# Designing a nanobody against a Spirochaetaceae HPt domain-containing protein

Target, the HPt domain-containing protein (possibly one domain of it): MNHYTQRFERFVARFSGHEEVVARMAGLFLQDAPRRLDEIDSGYRERDWERVITAAHSLVNIAGTMQAFEAAEQARKLEAAVRARAYAEIPQLSSCLQSDLQQALQVVHSYSEASV

Starting nanobody, numbered sequentially along the chain: QVQLVESGGRLVQTGGSLRLSCAASGDTFSIEKVGWFRQAPGKEREFVAAIYWTSRITYYADSVAGRFTISRDNAKNTVALQMNSLKPEDTAIYYCAARVRIGSSDYYRYWGQGTQVTVSS

In silico complex, binder last:
Amino acid sequence: MNHYTQRFERFVARFSGHEEVVARMAGLFLQDAPRRLDEIDSGYRERDWERVITAAHSLVNIAGTMQAFEAAEQARKLEAAVRARAYAEIPQLSSCLQSDLQQALQVVHSYSEASV
Amino acid sequence: QVQLVESGGRLVQTGGSLRLSCAASGDTFSIEKVGWFRQAPGKEREFVAAIYWTSRITYYADSVAGRFTISRDNAKNTVALQMNSLKPEDTAIYYCAARVRIGSSDYYRYWGQGTQVTVSS
Repeated sequence: MNHYTQRFERFVARFSGHEEVVARMAGLFLQDAPRRLDEIDSGYRERDWERVITAAHSLVNIAGTMQAFEAAEQARKLEAAVRARAYAEIPQLSSCLQSDLQQALQVVHSYSEASV
Repeated sequence: QVQLVESGGRLVQTGGSLRLSCAASGDTFSIEKVGWFRQAPGKEREFVAAIYWTSRITYYADSVAGRFTISRDNAKNTVALQMNSLKPEDTAIYYCAARVRIGSSDYYRYWGQGTQVTVSS
């Protein structure tokens, strides 16, 4: 269950001596990921499928950059479900995505507090 | 156009628990996230916890992680802060604050009046 914590620690270690780069990436992740998830939820409610696809696609990239591969995979599945018009799957996929993002976001948030 | 009212602050013993509530009214549809902040006498106000209104993604300050839980009641437009394993250093006025979706700023535009939490040794 703590696979992301160890993976993130290894990721940070690759930037030894360049901690401001990780801090910038962490800041963007903390700001952008929750907003994209909000856009998925709002787009689903409004049946704005392009907004859902765009937000999910963005989350694949955002989460992948931060090594949050479980969240990226859930976002990819959600995007694929919308493209396949499997809309009934979206609430469950969004819930799984939220859970995986929450785990990664808290780890990154704790790192950001420690770094300041 | 968002009003926030905190409640639940009181005197408790070290090791005790307390649940704070923040009732939101007005244009609650505009709320992006709600945060709890606290300010002890002679200190700067500090972040405690936050929850995104729709997605319910949460953040915690390291000092309270594992002891405090922020949650949202979908039906009542309320945000709760469950505080367990309280310590004297948790003594402060606790403020509820809301950020709305206007602009890209990370500022909390609306603030409650605060509720006093006192943890005795």

All structures and binding effects here are computed predictions, not laboratory measurements.

## Y52H/Y59A

What happens when two CDR2 tyrosines become histidine and alanine?

Prediction: The design comes out far behind the starting nanobody, our reference, and has no reliable pose. In the reference, binder Y52 rests on target P34, while binder Y59 lies against target L30, L105 and H109 and hydrogen-bonds to the L30 backbone. Alanine probably cannot cover that patch, though either mutation could be responsible.

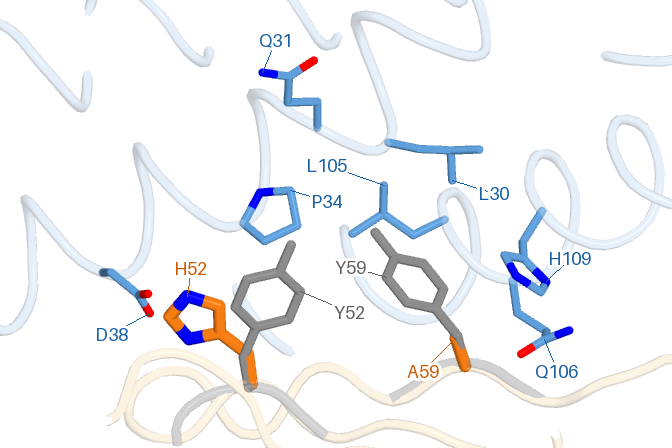
Y52H/Y59A overlaid on the reference pose, with old side chains gray, new ones orange, and target residues such as L30, P34 and H109 blue. The close-ups each come from a single predicted structure, whose polar contacts are dashed; only those that persist from model to model count as bonds in the text.

## I57K

Can lysine stand in for this CDR2 isoleucine?

Prediction: The design is far less likely to bind, by the model, which cannot place it confidently. Binder I57 nestles among target P34, L37, Q98, Q102 and L105. Lysine would probably bury a charge on this partly hydrophobic surface, with no acidic partner.

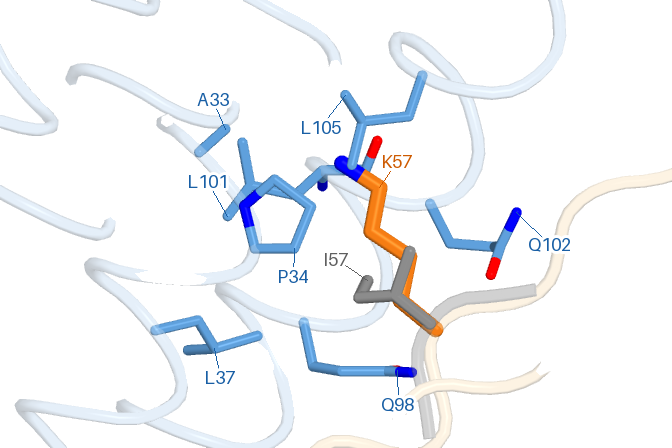
I57K overlaid on the reference pose beside target P34, L37 and L105.

## Y52F/Y59H

What if both CDR2 tyrosines change but stay aromatic?

Prediction: The calculation strongly disfavors the pair and finds no dependable pose. Phenylalanine keeps a six-membered ring for target P34, whereas the smaller, polar histidine may struggle to span target L30, L105 and H109. This design cannot separate their effects.

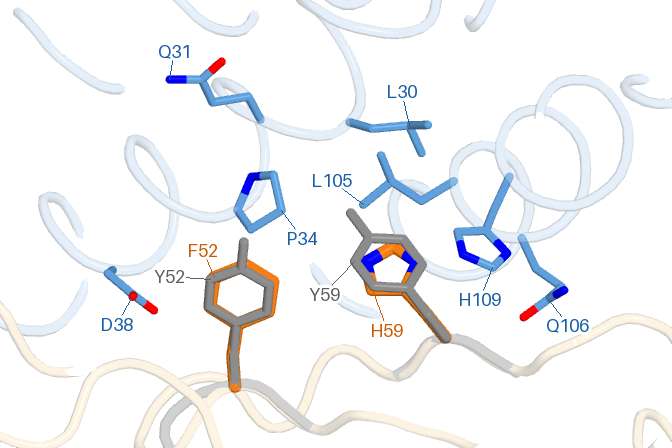
Y52F/Y59H overlaid on the reference pose near target L30, P34 and H109.

## T54N

How does an amide fare at the edge of CDR2?

Prediction: T54N comes out ahead and becomes the reference. Threonine grazed target D38, D41 and R45; asparagine grazes only D38. Binder Y52 gains a hydrogen bond to the target's L30 backbone, and binder F47 and Y59 reach target E113 and Q106, respectively. Binder S55 loses its contacts with target L37 and D38. The benefit may come from the binder settling differently.

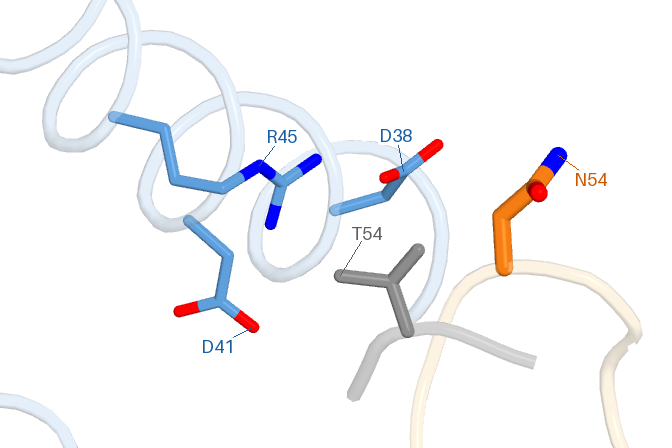
T54N with target D38, D41 and R45.

## Y59H

What does histidine do here on its own?

Prediction: The design is far less likely to bind, by the model, and its placement is uncertain. Binder Y59 covered target L30, L105, Q106 and H109, probably too broad a surface for histidine. This mutation alone could account for the Y52F/Y59H result.

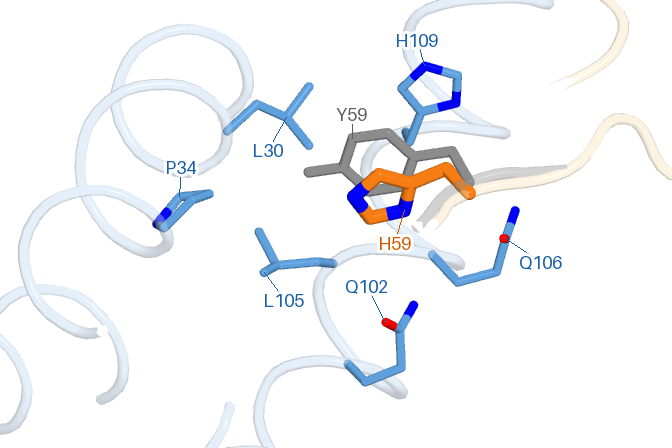
Y59H overlaid on the reference pose near target L30, L105 and H109.

## Y59R

Can arginine take the same tyrosine's place?

Prediction: Y59R falls far behind, without a convincing pose. Arginine has reach and a flat tip, but its charge and flexibility seem poorly suited to the target leucines, L30 and L105, that the ring covered.

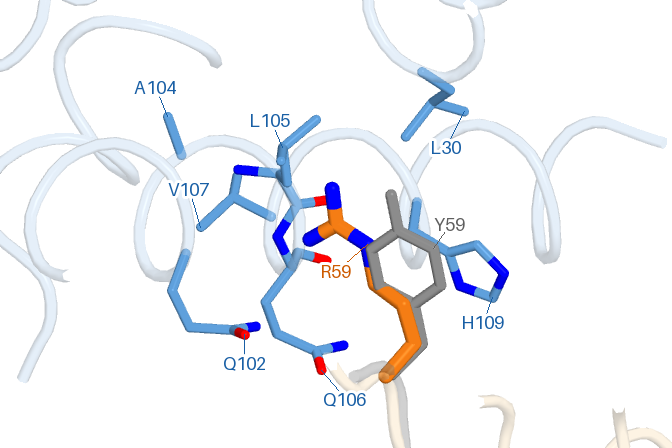
Y59R overlaid on the reference pose near target L30, L105 and H109.

## R101H

What follows from swapping a CDR3 arginine for histidine?

Prediction: The calculation disfavors it. Binder R101 sat near the similarly charged target R35, and histidine makes no lasting target contact. Easing that repulsion might be expected to help, so the contacts leave this result unexplained.

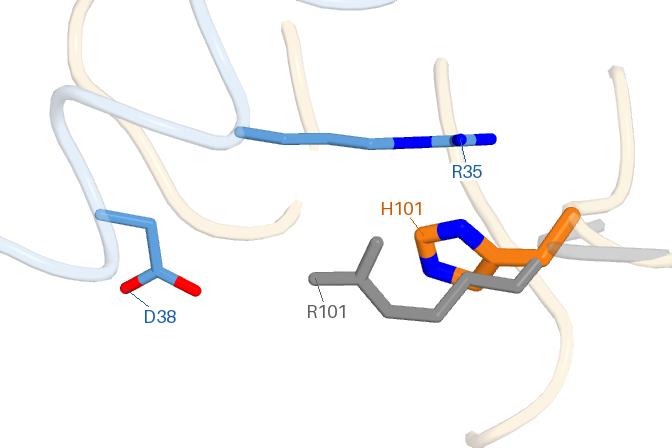
R101H with target R35 and D38.

## Y59F/S105F

How do phenylalanines in CDR2 and CDR3 fare together?

Prediction: The design comes out behind. Binder F59 keeps the tyrosine's packing against target L30, L105, Q106 and H109. Binder S105 brushed target Q31, while F105 has no stable contact. The cost could lie in the missing tyrosine hydroxyl or the added CDR3 bulk.

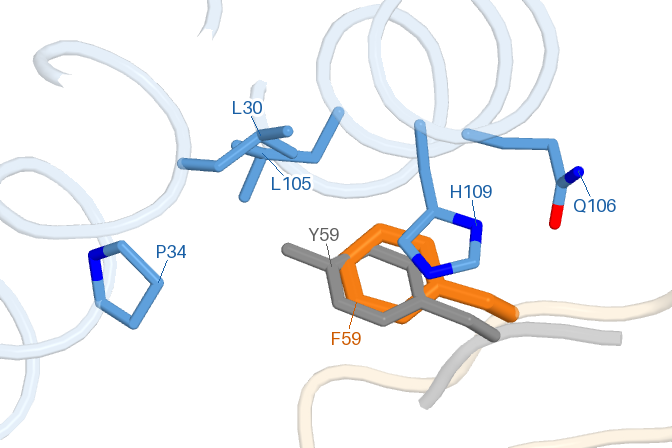
Y59F with target L30, L105, Q106 and H109.

## F29S/E32I

What if CDR1 exchanges a ring for serine and an acid for isoleucine?

Prediction: Binding is far less likely, by the model, and no trustworthy pose emerges. Isoleucine cannot form binder E32's salt bridge with target R35. Binder F29 had no regular target contact but may support the loop, so either loss could matter.

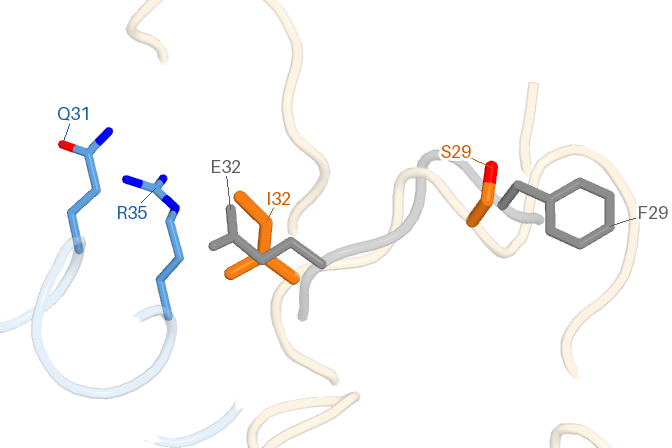
F29S/E32I with target Q31 and R35.

## N54R

Does arginine suit the position beside target D38?

Prediction: N54R is disfavored by the calculation. Arginine presses against target D38, which asparagine only grazed, but forms no salt bridge. Binder S55, I57 and T58 gain contacts, while those that binder F47, Y52 and Y59 acquired with T54N disappear. The contacts alone do not explain why this exchange costs more than it brings.

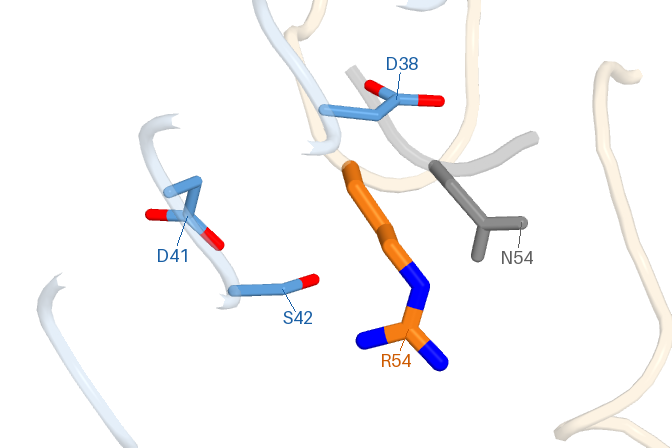
N54R with target D38, D41 and S42.

## Y52F

What happens when this tyrosine loses only its hydroxyl?

Prediction: The design is more likely to bind, by the model, and becomes the reference, retaining T54N. The ring stays on target P34 but gives up its hydrogen bond to the L30 backbone. Binder N54, S55 and I57 gain packing against target D38, L37 and Q98, respectively, while binder F47 and Y59 lose target E113 and Q106. A nonpolar ring may let CDR2 sit more snugly.

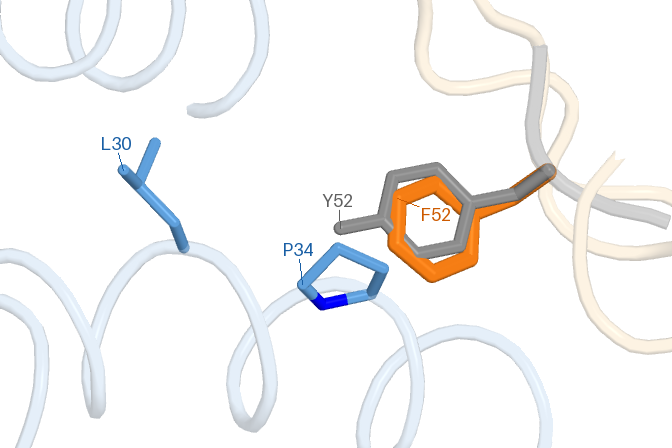
Y52F with target L30 and P34.

## R99A/G103D

What does making CDR3 more negative do?

Prediction: The pair comes out ahead and joins T54N and Y52F in the reference. Alanine removes a positive charge near target R35 and makes no steady contact itself. Binder G103 had a backbone hydrogen bond to R35, which D103 merely brushes. Binder S55 gains a backbone hydrogen bond to target Q98, and binder S105 packs against target Q31. Reduced repulsion is plausible, but neither mutation can be credited alone.

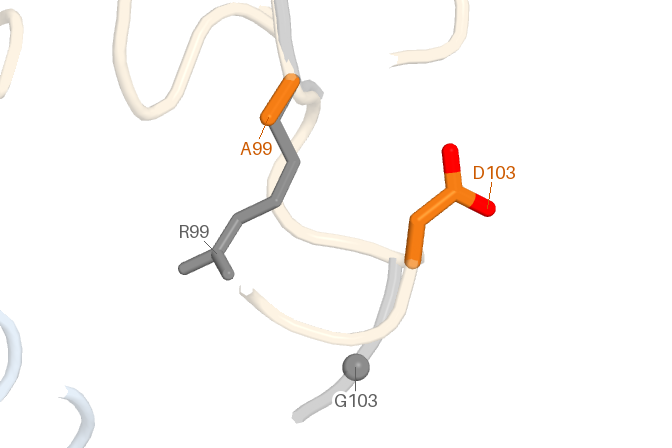
R99A/G103D, with the previous binder overlaid on the new pose and no target residue near enough to draw.

## E32I/S105G

How does the binder respond to replacing two polar side chains?

Prediction: The calculation strongly disfavors the design. Binder E32's salt bridge with target R35 gives way to glancing contacts with R35 and D38. Binder S105 packed against and hydrogen-bonded to target Q31, where glycine offers only a backbone hydrogen bond. Binder N54 also loses its hydrogen bond to target D38. Both E32I designs fare badly, which suggests the salt bridge matters, though neither isolates it.

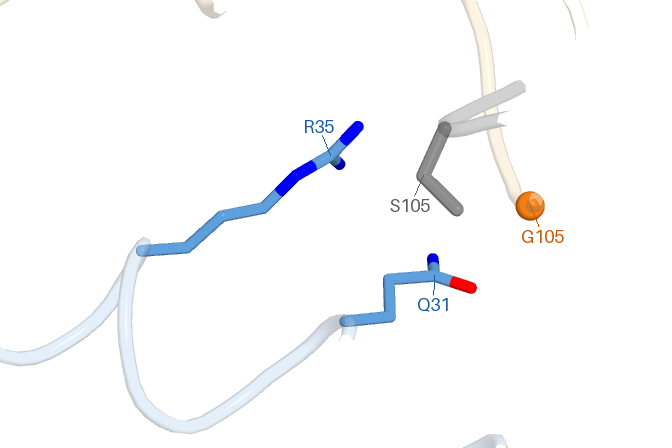
S105G with target Q31 and R35.

## Y59W/S104Q

What about a larger CDR2 ring alongside a CDR3 glutamine?

Prediction: The design lands far behind. Tryptophan keeps target L30 and H109 but loses L105 and the hydrogen bond to the L30 backbone. Binder S55, I57 and D62 also lose contacts, although binder R101 gains a backbone hydrogen bond to target R35. Neither residue at binder position 104 contacts the target consistently, so the bulkier ring is the likelier, though unproven, cause.

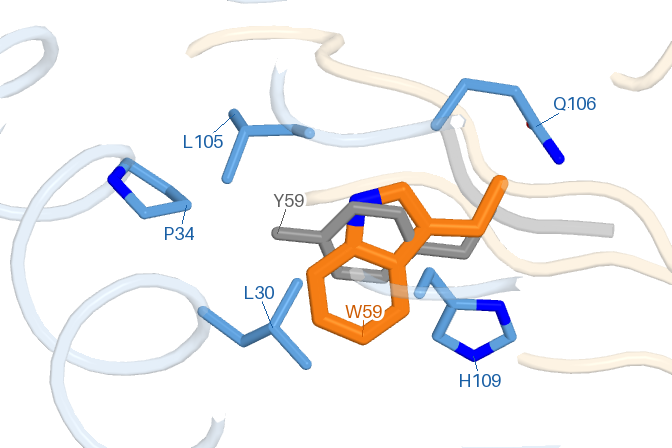
Y59W with target L30, L105 and H109.

## R56Y/T58N

What happens when both neighbors of binder I57 change?

Prediction: The design is far less likely to bind, by the model, and lacks a credible pose. Binder R56 only skimmed target Q98 and Q102, while binder T58 hydrogen-bonded to Q102 through backbone and side chain. Asparagine may disturb that geometry, but the tyrosine could also be responsible.

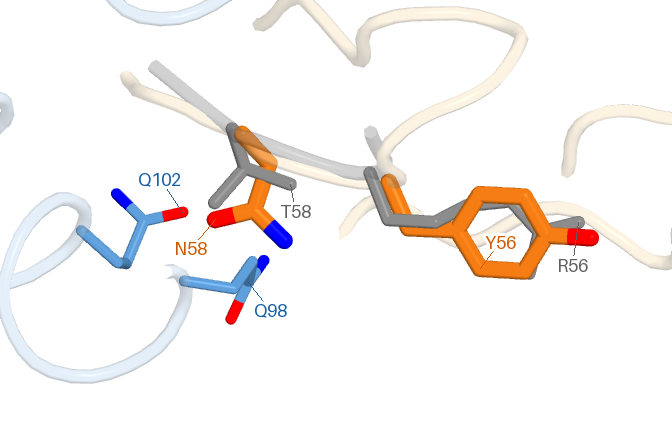
R56Y/T58N overlaid on the reference pose near target Q98 and Q102.

## Y59K

Can lysine's long chain replace the tyrosine ring?

Prediction: Y59K is heavily disfavored by the calculation, with no settled pose. Binder Y59 covered target L30, L105 and H109 and hydrogen-bonded to the L30 backbone. Like arginine, lysine probably offers too much charge and too little rigid surface.

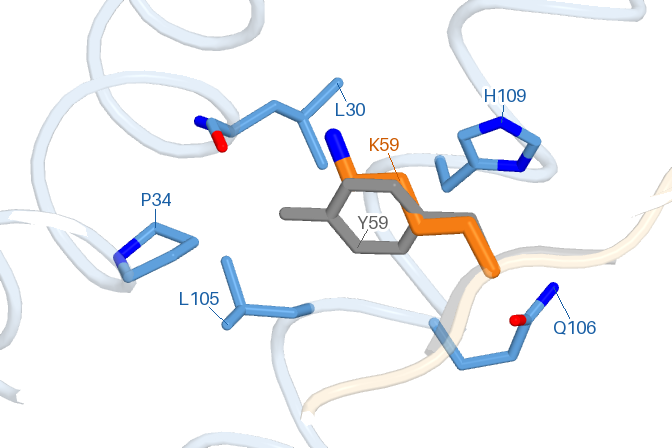
Y59K overlaid on the reference pose near target L30, L105 and H109.

## R56N

What does asparagine do in place of this CDR2 arginine?

Prediction: It comes out far behind and cannot be positioned with confidence. Binder R56's light contacts with target Q98 and Q102 do not explain so large an effect. The arginine may help shape the loop.

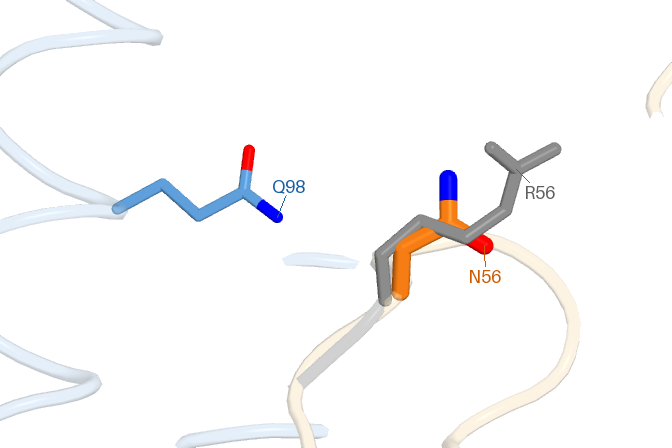
R56N with target Q98.

## What does this target want from a binder?

The best design carries Y52F/T54N/R99A/G103D. It comes out far ahead of the start in the prediction, with a moderately confident interface.

Its sequence: QVQLVESGGRLVQTGGSLRLSCAASGDTFSIEKVGWFRQAPGKEREFVAAIFWNSRITYYADSVAGRFTISRDNAKNTVALQMNSLKPEDTAIYYCAAAVRIDSSDYYRYWGQGTQVTVSS

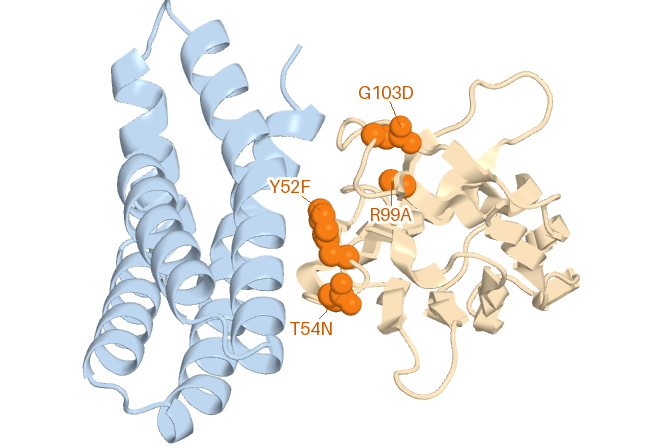
The final complex, with the target pale blue, the binder pale orange and the changed side chains as orange spheres.

The predictions favor an interface carried by CDR2: a nonpolar ring at binder position 52 on target P34, a hydrophobic isoleucine at 57 against target P34, L37 and L105, and tyrosine at 59 across target L30, L105 and H109. Every design replacing that tyrosine falls behind.

Around this core, they favor asparagine at binder position 54 beside target D38, and keeping binder E32 for target R35, T58 for Q102 and S105 for Q31, although those three were changed only in pairs. Framework residues F47, Y60 and D62 add contacts along the target's Q106 to E113 stretch. In CDR3, A99 and D103 are favored together.

The calculations argue against positive charge at binder positions 54, 57 and 59, and against assuming that a lightly engaged arginine, such as binder R56 or R101, is free to change.